The target is WcaK, a colanic acid biosynthesis pyruvyl transferase from Pseudomonadota.

Target sequence: NITTAKVEHGVDTAWLVDHHTEDFTASYAVQHWLDVAAQQKTVAITLRELAPFDKRLGTTQQAYEKAFAGVVNRILDEGYQVIALSTCTGIDSYNKDDRMVALNLGQYVNDPVRYHVVMDELNDLEMGKILAACDLTVGTRLHSAIISMNFMTPAIAINYEHKSAGIMRQLGLPEMAVDIRHLLDGSLEVMVAGALGQVPELRMRLGDAVTRERERGVSMVQ

Starting minibinder: RRRRFSREERQRARSIPELERNIRFLERWLERRERKGDDDGGDDDDDERRLIRKMIRRLRKLLERF

The predicted pose of the binder on its target:
Amino acid sequence: NITTAKVEHGVDTAWLVDHHTEDFTASYAVQHWLDVAAQQKTVAITLRELAPFDKRLGTTQQAYEKAFAGVVNRILDEGYQVIALSTCTGIDSYNKDDRMVALNLGQYVNDPVRYHVVMDELNDLEMGKILAACDLTVGTRLHSAIISMNFMTPAIAINYEHKSAGIMRQLGLPEMAVDIRHLLDGSLEVMVAGALGQVPELRMRLGDAVTRERERGVSMVQ
Amino acid sequence: RRRRFSREERQRARSIPELERNIRFLERWLERRERKGDDDGGDDDDDERRLIRKMIRRLRKLLERF
């Protein structure tokens, strides 16, 4: 990662990591998910336990999962499959393992055959390789959205704190940070459908933005 | 003469192992909770285990579609 440069103004440094593709050998698990994503247009999602933010938002974990399933069902109606990736995995708590949240969300999915939960525990590079094969990421976990964009897949980041909005504004893609209230009130479904109709354009805009930020970072490191 | 696999047959070949892995994950979760002898949970632990068993039943029912 000798060309990676840090962007100074509070941008998460994971954002500027170049792809480390040399000597990468896809594990069986990664290859499986690459094969799945190659078969159909694919949207990746990430989910989380909302606590402690659920109380401040006046909502519940179940309401969040049901609302997100509405987005999933809309994505399926648009002709995509969905894979749920997880960044926070732990065994001792039902809701603290993103995989458990994703499995539970499945009860609300109208066509569960096209809804896949990735049970494999992936590092950032493995996740990025899979996300690179997807058309769009819709992520509650900001980290997943950052990885997605570093691997050139557009990402909608569901914003329940201010960090997502700041990052997307710096990229010139402020509309890709969506306040969680739009998820909870159901309006995110239309926004995601709109984004799906614009994936090639979004991908070009993302590429331009990432190039500009990497060039700015390289100039600063000198 | 090599037999051609239909799209449905290919889907089944992917879906069955995927669902089995999901079920095994949930079963291991229940086993770990039983081994820990969770004494603090009471009603919350019972509700959590009940939910996980419900998920396993749902996934097994889905698996039967294949």

All structures and binding effects here are model predictions, and experiments might show otherwise.

Round 1 changed the binder's arginine 21 to asparagine, arginine 32 to tryptophan and leucine 59 to asparagine. For binding the target, this was predicted to be highly detrimental, and no reliable pose emerged. Arg21 had only grazed the target's His32 and Trp33, Leu59 had brushed its Leu103, and Arg32 had no consistent partner. Such sparse contacts did not explain the loss.

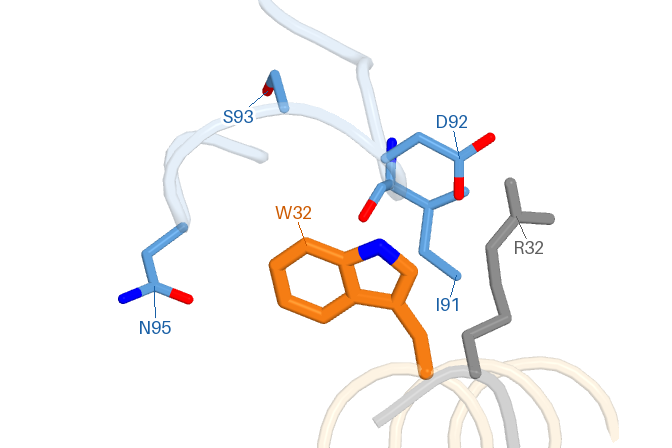
Arginine 32 to tryptophan near target Ile91, Asp92, Ser93 and Asn95, with the old side chain gray, the new one orange and target residues blue. Dashes in these pictures mark polar contacts in a single prediction; some don't hold up in repeat predictions, and the text doesn't count them.

Round 2, again from the starting design, changed tryptophan 29 to lysine, arginine 58 to glutamate and leucine 59 to phenylalanine. The modelled affinity fell. Trp29, in helix 1, had rested against target Asp92, Ser93, Tyr94 and Met100, whereas the lysine scarcely reached Asn95. The binder docked differently, with Glu58 moving from the target's Gln107 to its Leu103 and Met119, and Phe59 meeting its Arg99 and Met119.

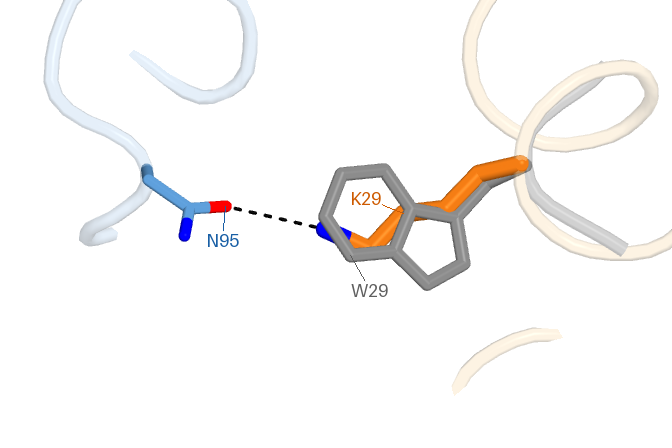
Tryptophan 29 to lysine beside target Asn95, with the old binder laid onto the new pose.

Round 3 altered the binder with asparagine 22 to histidine and methionine 55 to glutamine. Its predicted grip loosened greatly, leaving no dependable pose. Asn22 and Met55 had reached target Leu103 from opposite helices, and Met55 had also touched Tyr94 and Asn104. A polar amide may have been a poor replacement on that partly greasy surface, though the histidine could also have been responsible.

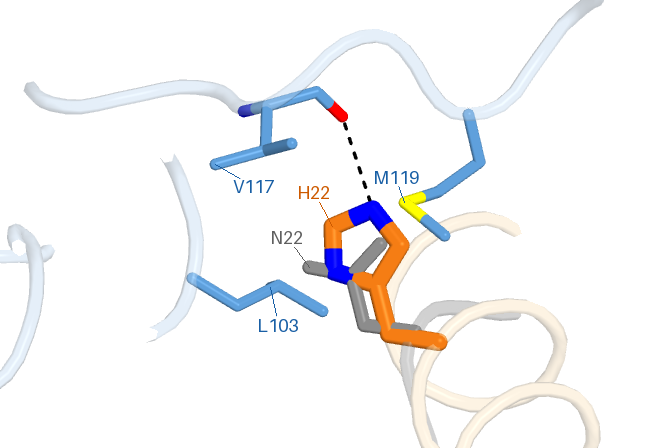
Asparagine 22 to histidine near target Leu103, Val117 and Met119.

Round 4 combined glutamate 18 to glutamine, phenylalanine 25 to alanine and leucine 26 to proline, a set computed to be very harmful to binding. The binder found no convincing placement. Glu18 had hydrogen-bonded to target His116, while Phe25 and Leu26 had covered the target's Met100 and Leu103. Alanine removed most of a large hydrophobic side chain, and proline probably disrupted helix 1.

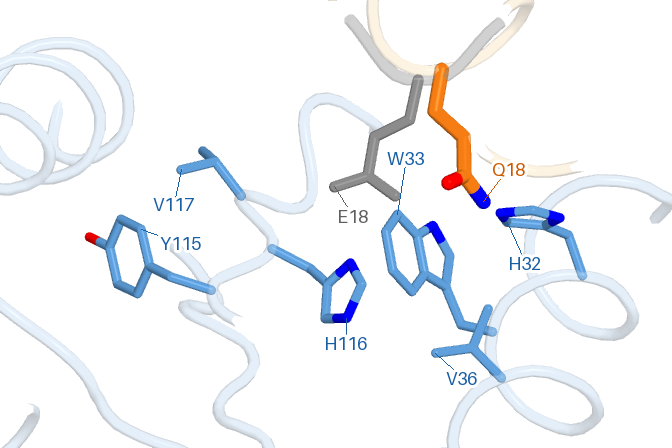
Glutamate 18 to glutamine, laid onto the earlier pose, near target His32, Trp33, His116 and Val117.

Round 5 changed glutamate 18 to tyrosine, glutamate 48 to arginine and phenylalanine 66 to aspartate. Expected affinity dropped steeply, and the pose became uncertain. The glutamates had hydrogen-bonded to the target's His116 and Tyr94 backbone, and the terminal Phe66 had leaned on its Val113, a nonpolar partner unlikely to suit aspartate.

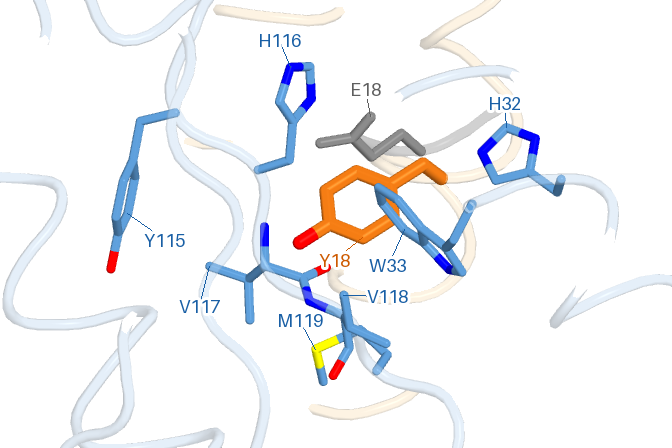
Glutamate 18 to tyrosine, laid onto the earlier pose, near target His32, Trp33, His116 and Met119.

Round 6 brought in arginine 14 to leucine and methionine 55 to isoleucine. The modelled grip tightened, and this design became the reference. Arg14 had touched only target Gln39, but leucine settled along that helix against His32, Asp35, Val36 and Gln39, plausibly burying more nonpolar surface. Ile55 kept the target's Leu103 and Asn104 while giving up Tyr94. The binder's Arg10 also gained a hydrogen bond to target Gln39, although Phe25 slipped off Met100 and Leu103.

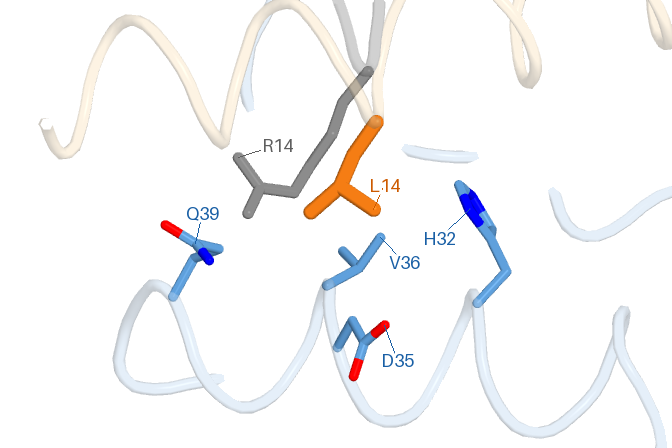
Arginine 14 to leucine with target His32, Asp35, Val36 and Gln39.

Round 7 tried isoleucine 55 to phenylalanine, arginine 65 to lysine and phenylalanine 66 to tyrosine. The predicted effect on binding was severely detrimental, with no trustworthy pose. An aromatic ring may have been too bulky where Ile55 met target Leu103 and Asn104, but the other substitutions, both near target Val113, could not be ruled out.

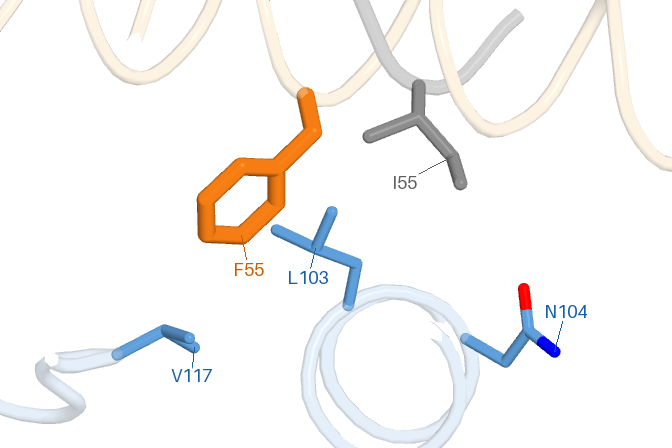
Isoleucine 55 to phenylalanine near target Leu103, Asn104 and Val117.

Round 8 changed arginine 7 to lysine, asparagine 22 to methionine and glutamate 48 to glutamine. Computed affinity fell sharply. Lys7 lost the arginine's hydrogen bond to target Gln40, and Gln48 had no lasting contact. Met22 added the target's Leu103 and Val117 to Met119, but the pose shifted, separating the binder's Arg10 from target Gln39 and its Leu14 from target His32. Extra contacts at one position evidently did not ensure a better fit overall.

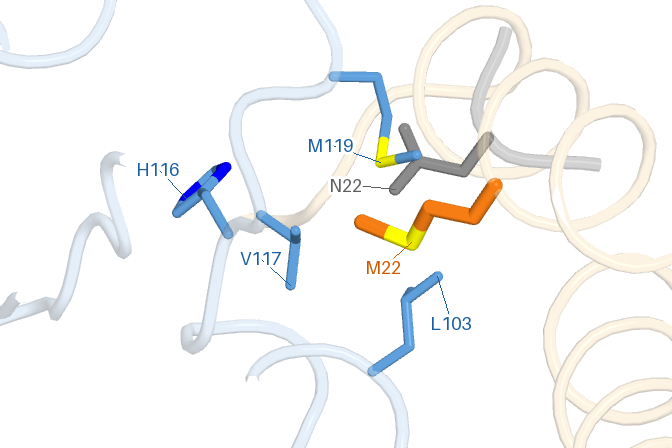
Asparagine 22 to methionine with target Leu103, His116, Val117 and Met119.

Round 9 altered the binder with phenylalanine 25 to tyrosine and glutamate 48 to methionine. Its predicted hold stayed about the same, so the reference was kept. Tyr25 retained target Met119 but not Arg99, and position 48 remained marginal. The binder's Asn22 gained a hydrogen bond to the target's Val117 backbone while Leu26 lost target Met100, perhaps an even trade.

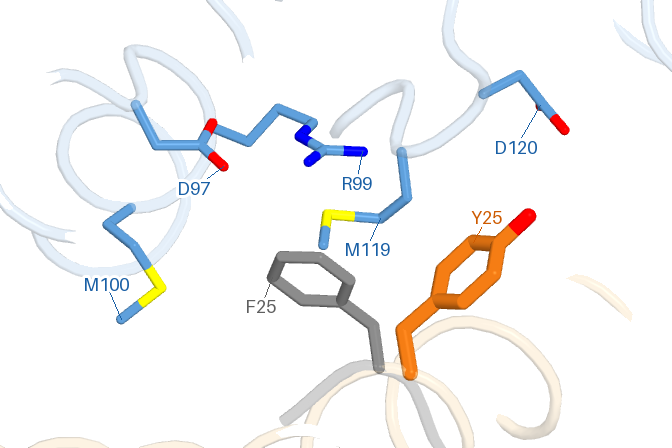
Phenylalanine 25 to tyrosine near target Asp97, Arg99, Met100, Met119 and Asp120.

Round 10 paired arginine 7 to glutamine with lysine 54 to glutamine, which the model found roughly neutral for binding, and neither was carried forward. Gln7 replaced the hydrogen bond to target Gln40 with backbone-mediated bonding to Gln39. Position 54 lost only a faint touch on target Gln107. Neither positive charge appeared essential.

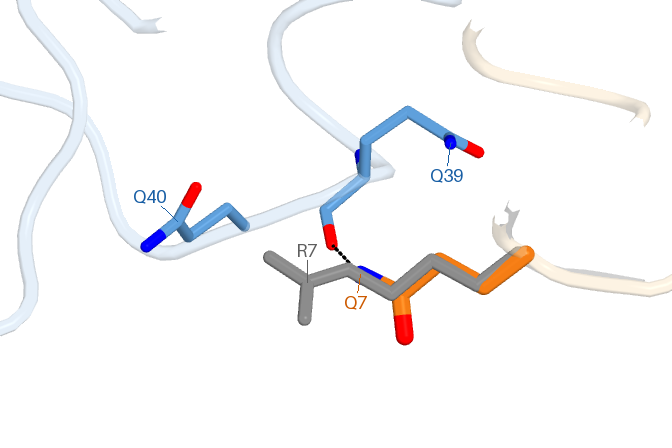
Arginine 7 to glutamine with target Gln39 and Gln40.

Round 11 changed leucine 26 to arginine, glutamate 48 to lysine and phenylalanine 66 to tyrosine. Predicted affinity plunged, and no credible pose remained. Leu26 had sat against target Met100 and Leu103, where a charge would probably be costly to bury. Glu48 had hardly reached target Tyr94, but the tyrosine replacing Phe66 beside target Val113 may have contributed.

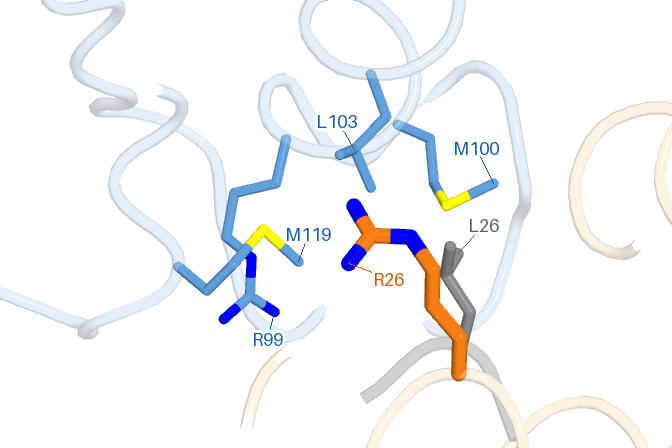
Leucine 26 to arginine, laid onto the earlier pose, near target Arg99, Met100, Leu103 and Met119.

Round 12 reworked helix 2 with leucine 51 to lysine, arginine 58 to histidine and leucine 62 to valine. The computed grip strengthened, giving a new reference. Arg58 had hydrogen-bonded to the target's Leu103 backbone and touched Gln107. Histidine bonded to the Gly106 backbone instead and nestled against Gly106, Gln107 and Pro112, suggesting that a compact polar ring suited the end of that target helix.

Lys51 gave up target Asn104, and Val62 kept Pro112 but lost Val113. The binder's Phe25 also regained target Met100 and Leu103, so the shorter side chains may have let the helices seat better.

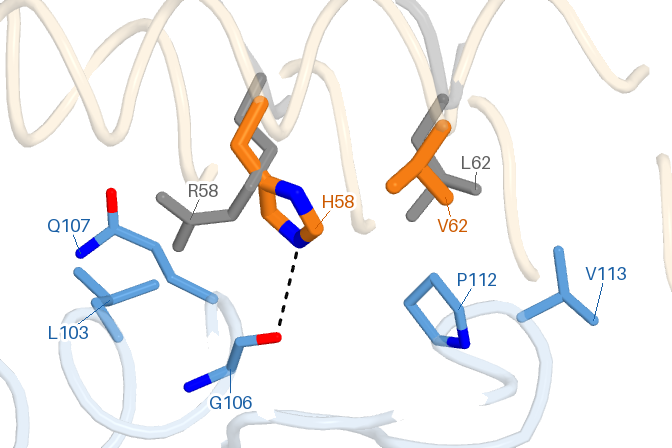
Arginine 58 to histidine and leucine 62 to valine with target Leu103, Gly106, Gln107, Pro112 and Val113.

Round 13 tested glutamate 18 to histidine and lysine 51 to phenylalanine, together predicted to be detrimental to binding. His18 still touched target Trp33 but lost the glutamate's packing and hydrogen bond with His116. Phe51 picked up the target's Tyr94 and Asn104, while the binder's Ile52 lost target Tyr94 and Met100. As in rounds 4 and 5, the result was consistent with His116 preferring a carboxylate partner.

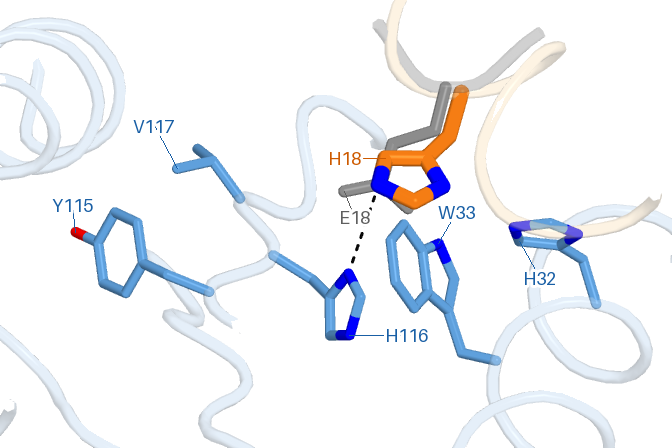
Glutamate 18 to histidine near target His32, Trp33, Tyr115, His116 and Val117.

Round 14 changed phenylalanine 25 to serine, glutamate 48 to tryptophan and phenylalanine 66 to tyrosine. The modelled affinity fell a long way. Phe25 had spanned target Arg99, Met100, Leu103 and Met119, and serine held none of them, probably leaving that patch uncovered. Trp48 merely kept the contact with target Tyr94, and a new hydrogen bond from Tyr66 to the target's Val113 backbone did not compensate.

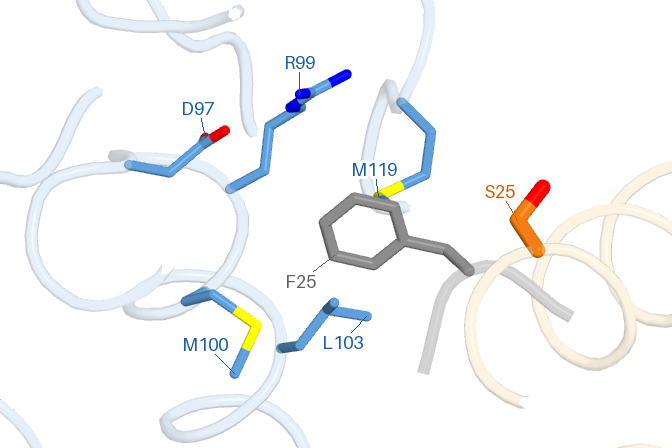
Phenylalanine 25 to serine near target Asp97, Arg99, Met100, Leu103 and Met119.

Round 15 altered the binder with leucine 14 to tyrosine, phenylalanine 25 to valine and arginine 65 to phenylalanine. Its expected grip weakened drastically. Tyr14 met the same target residues as leucine, but Val25 reached only target Met119, suggesting that position 25 needed size as well as hydrophobicity. Phe65 stayed on target Val113 but forfeited the salt bridge Arg65 had made with target Asp111.

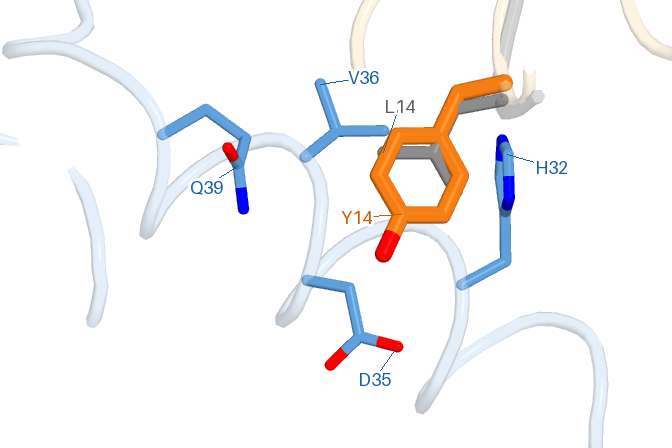
Leucine 14 to tyrosine with target His32, Asp35, Val36 and Gln39.

Round 16 combined arginine 10 to lysine, asparagine 22 to glutamine and tryptophan 29 to leucine. The set was predicted to benefit binding and became the reference. Gln22 kept target Leu103 and Met119 and added a hydrogen bond to the Val117 backbone, plausibly through its longer reach. Lys10 rested on target Gln39 without the arginine's hydrogen bond, and Leu29 kept target Met100 while releasing Ser93 and Tyr94. The binder's Glu18 gained a hydrogen bond to target His32, while Ile52 let go of target Tyr94 and Met100.

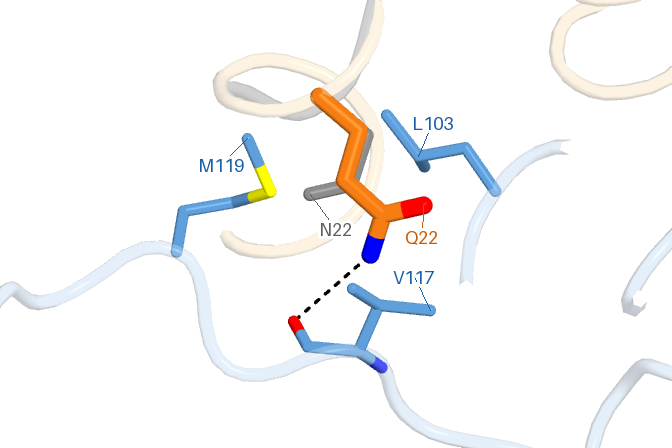
Asparagine 22 to glutamine with target Leu103, Val117 and Met119.

That design, carrying the substitutions from rounds 6, 12 and 16, was the best overall, with a confidently modelled interface and far better predicted binding than the start.

Final minibinder: RRRRFSREEKQRALSIPELERQIRFLERLLERRERKGDDDGGDDDDDERRKIRKIIRHLRKVLERF

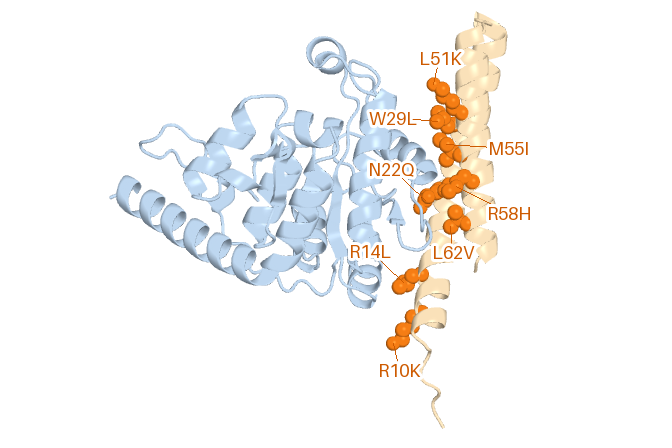
The final complex, with the target pale blue, the binder pale orange and side chains that differ from the start as orange spheres.

No substitution was tested alone, so the preferences at each position are inferences. At the center, the predictions favored hydrophobic cover for the target's Met100, Leu103 and Met119: a large aromatic at binder position 25, leucines at 26 and 29, and an aliphatic residue such as isoleucine at 55. Around that, they favored leucine at 14 against target Val36, glutamate at 18 for target His32 and His116, glutamine at 22 for the Val117 backbone, and histidine at 58 for the Gly106 backbone. At the edges, the binder's Arg21 and Arg65 paired with target Asp120 and Asp111, and its Val62 and Phe66 covered target Pro112 and Val113. Contact with the target's Tyr94 appeared dispensable.

The predictions argued against small residues at binder position 25, proline or arginine at 26, and replacing Glu18. Every design with glutamine or phenylalanine at 55, or without Phe66, also fared much worse, though accompanying substitutions may have been the cause.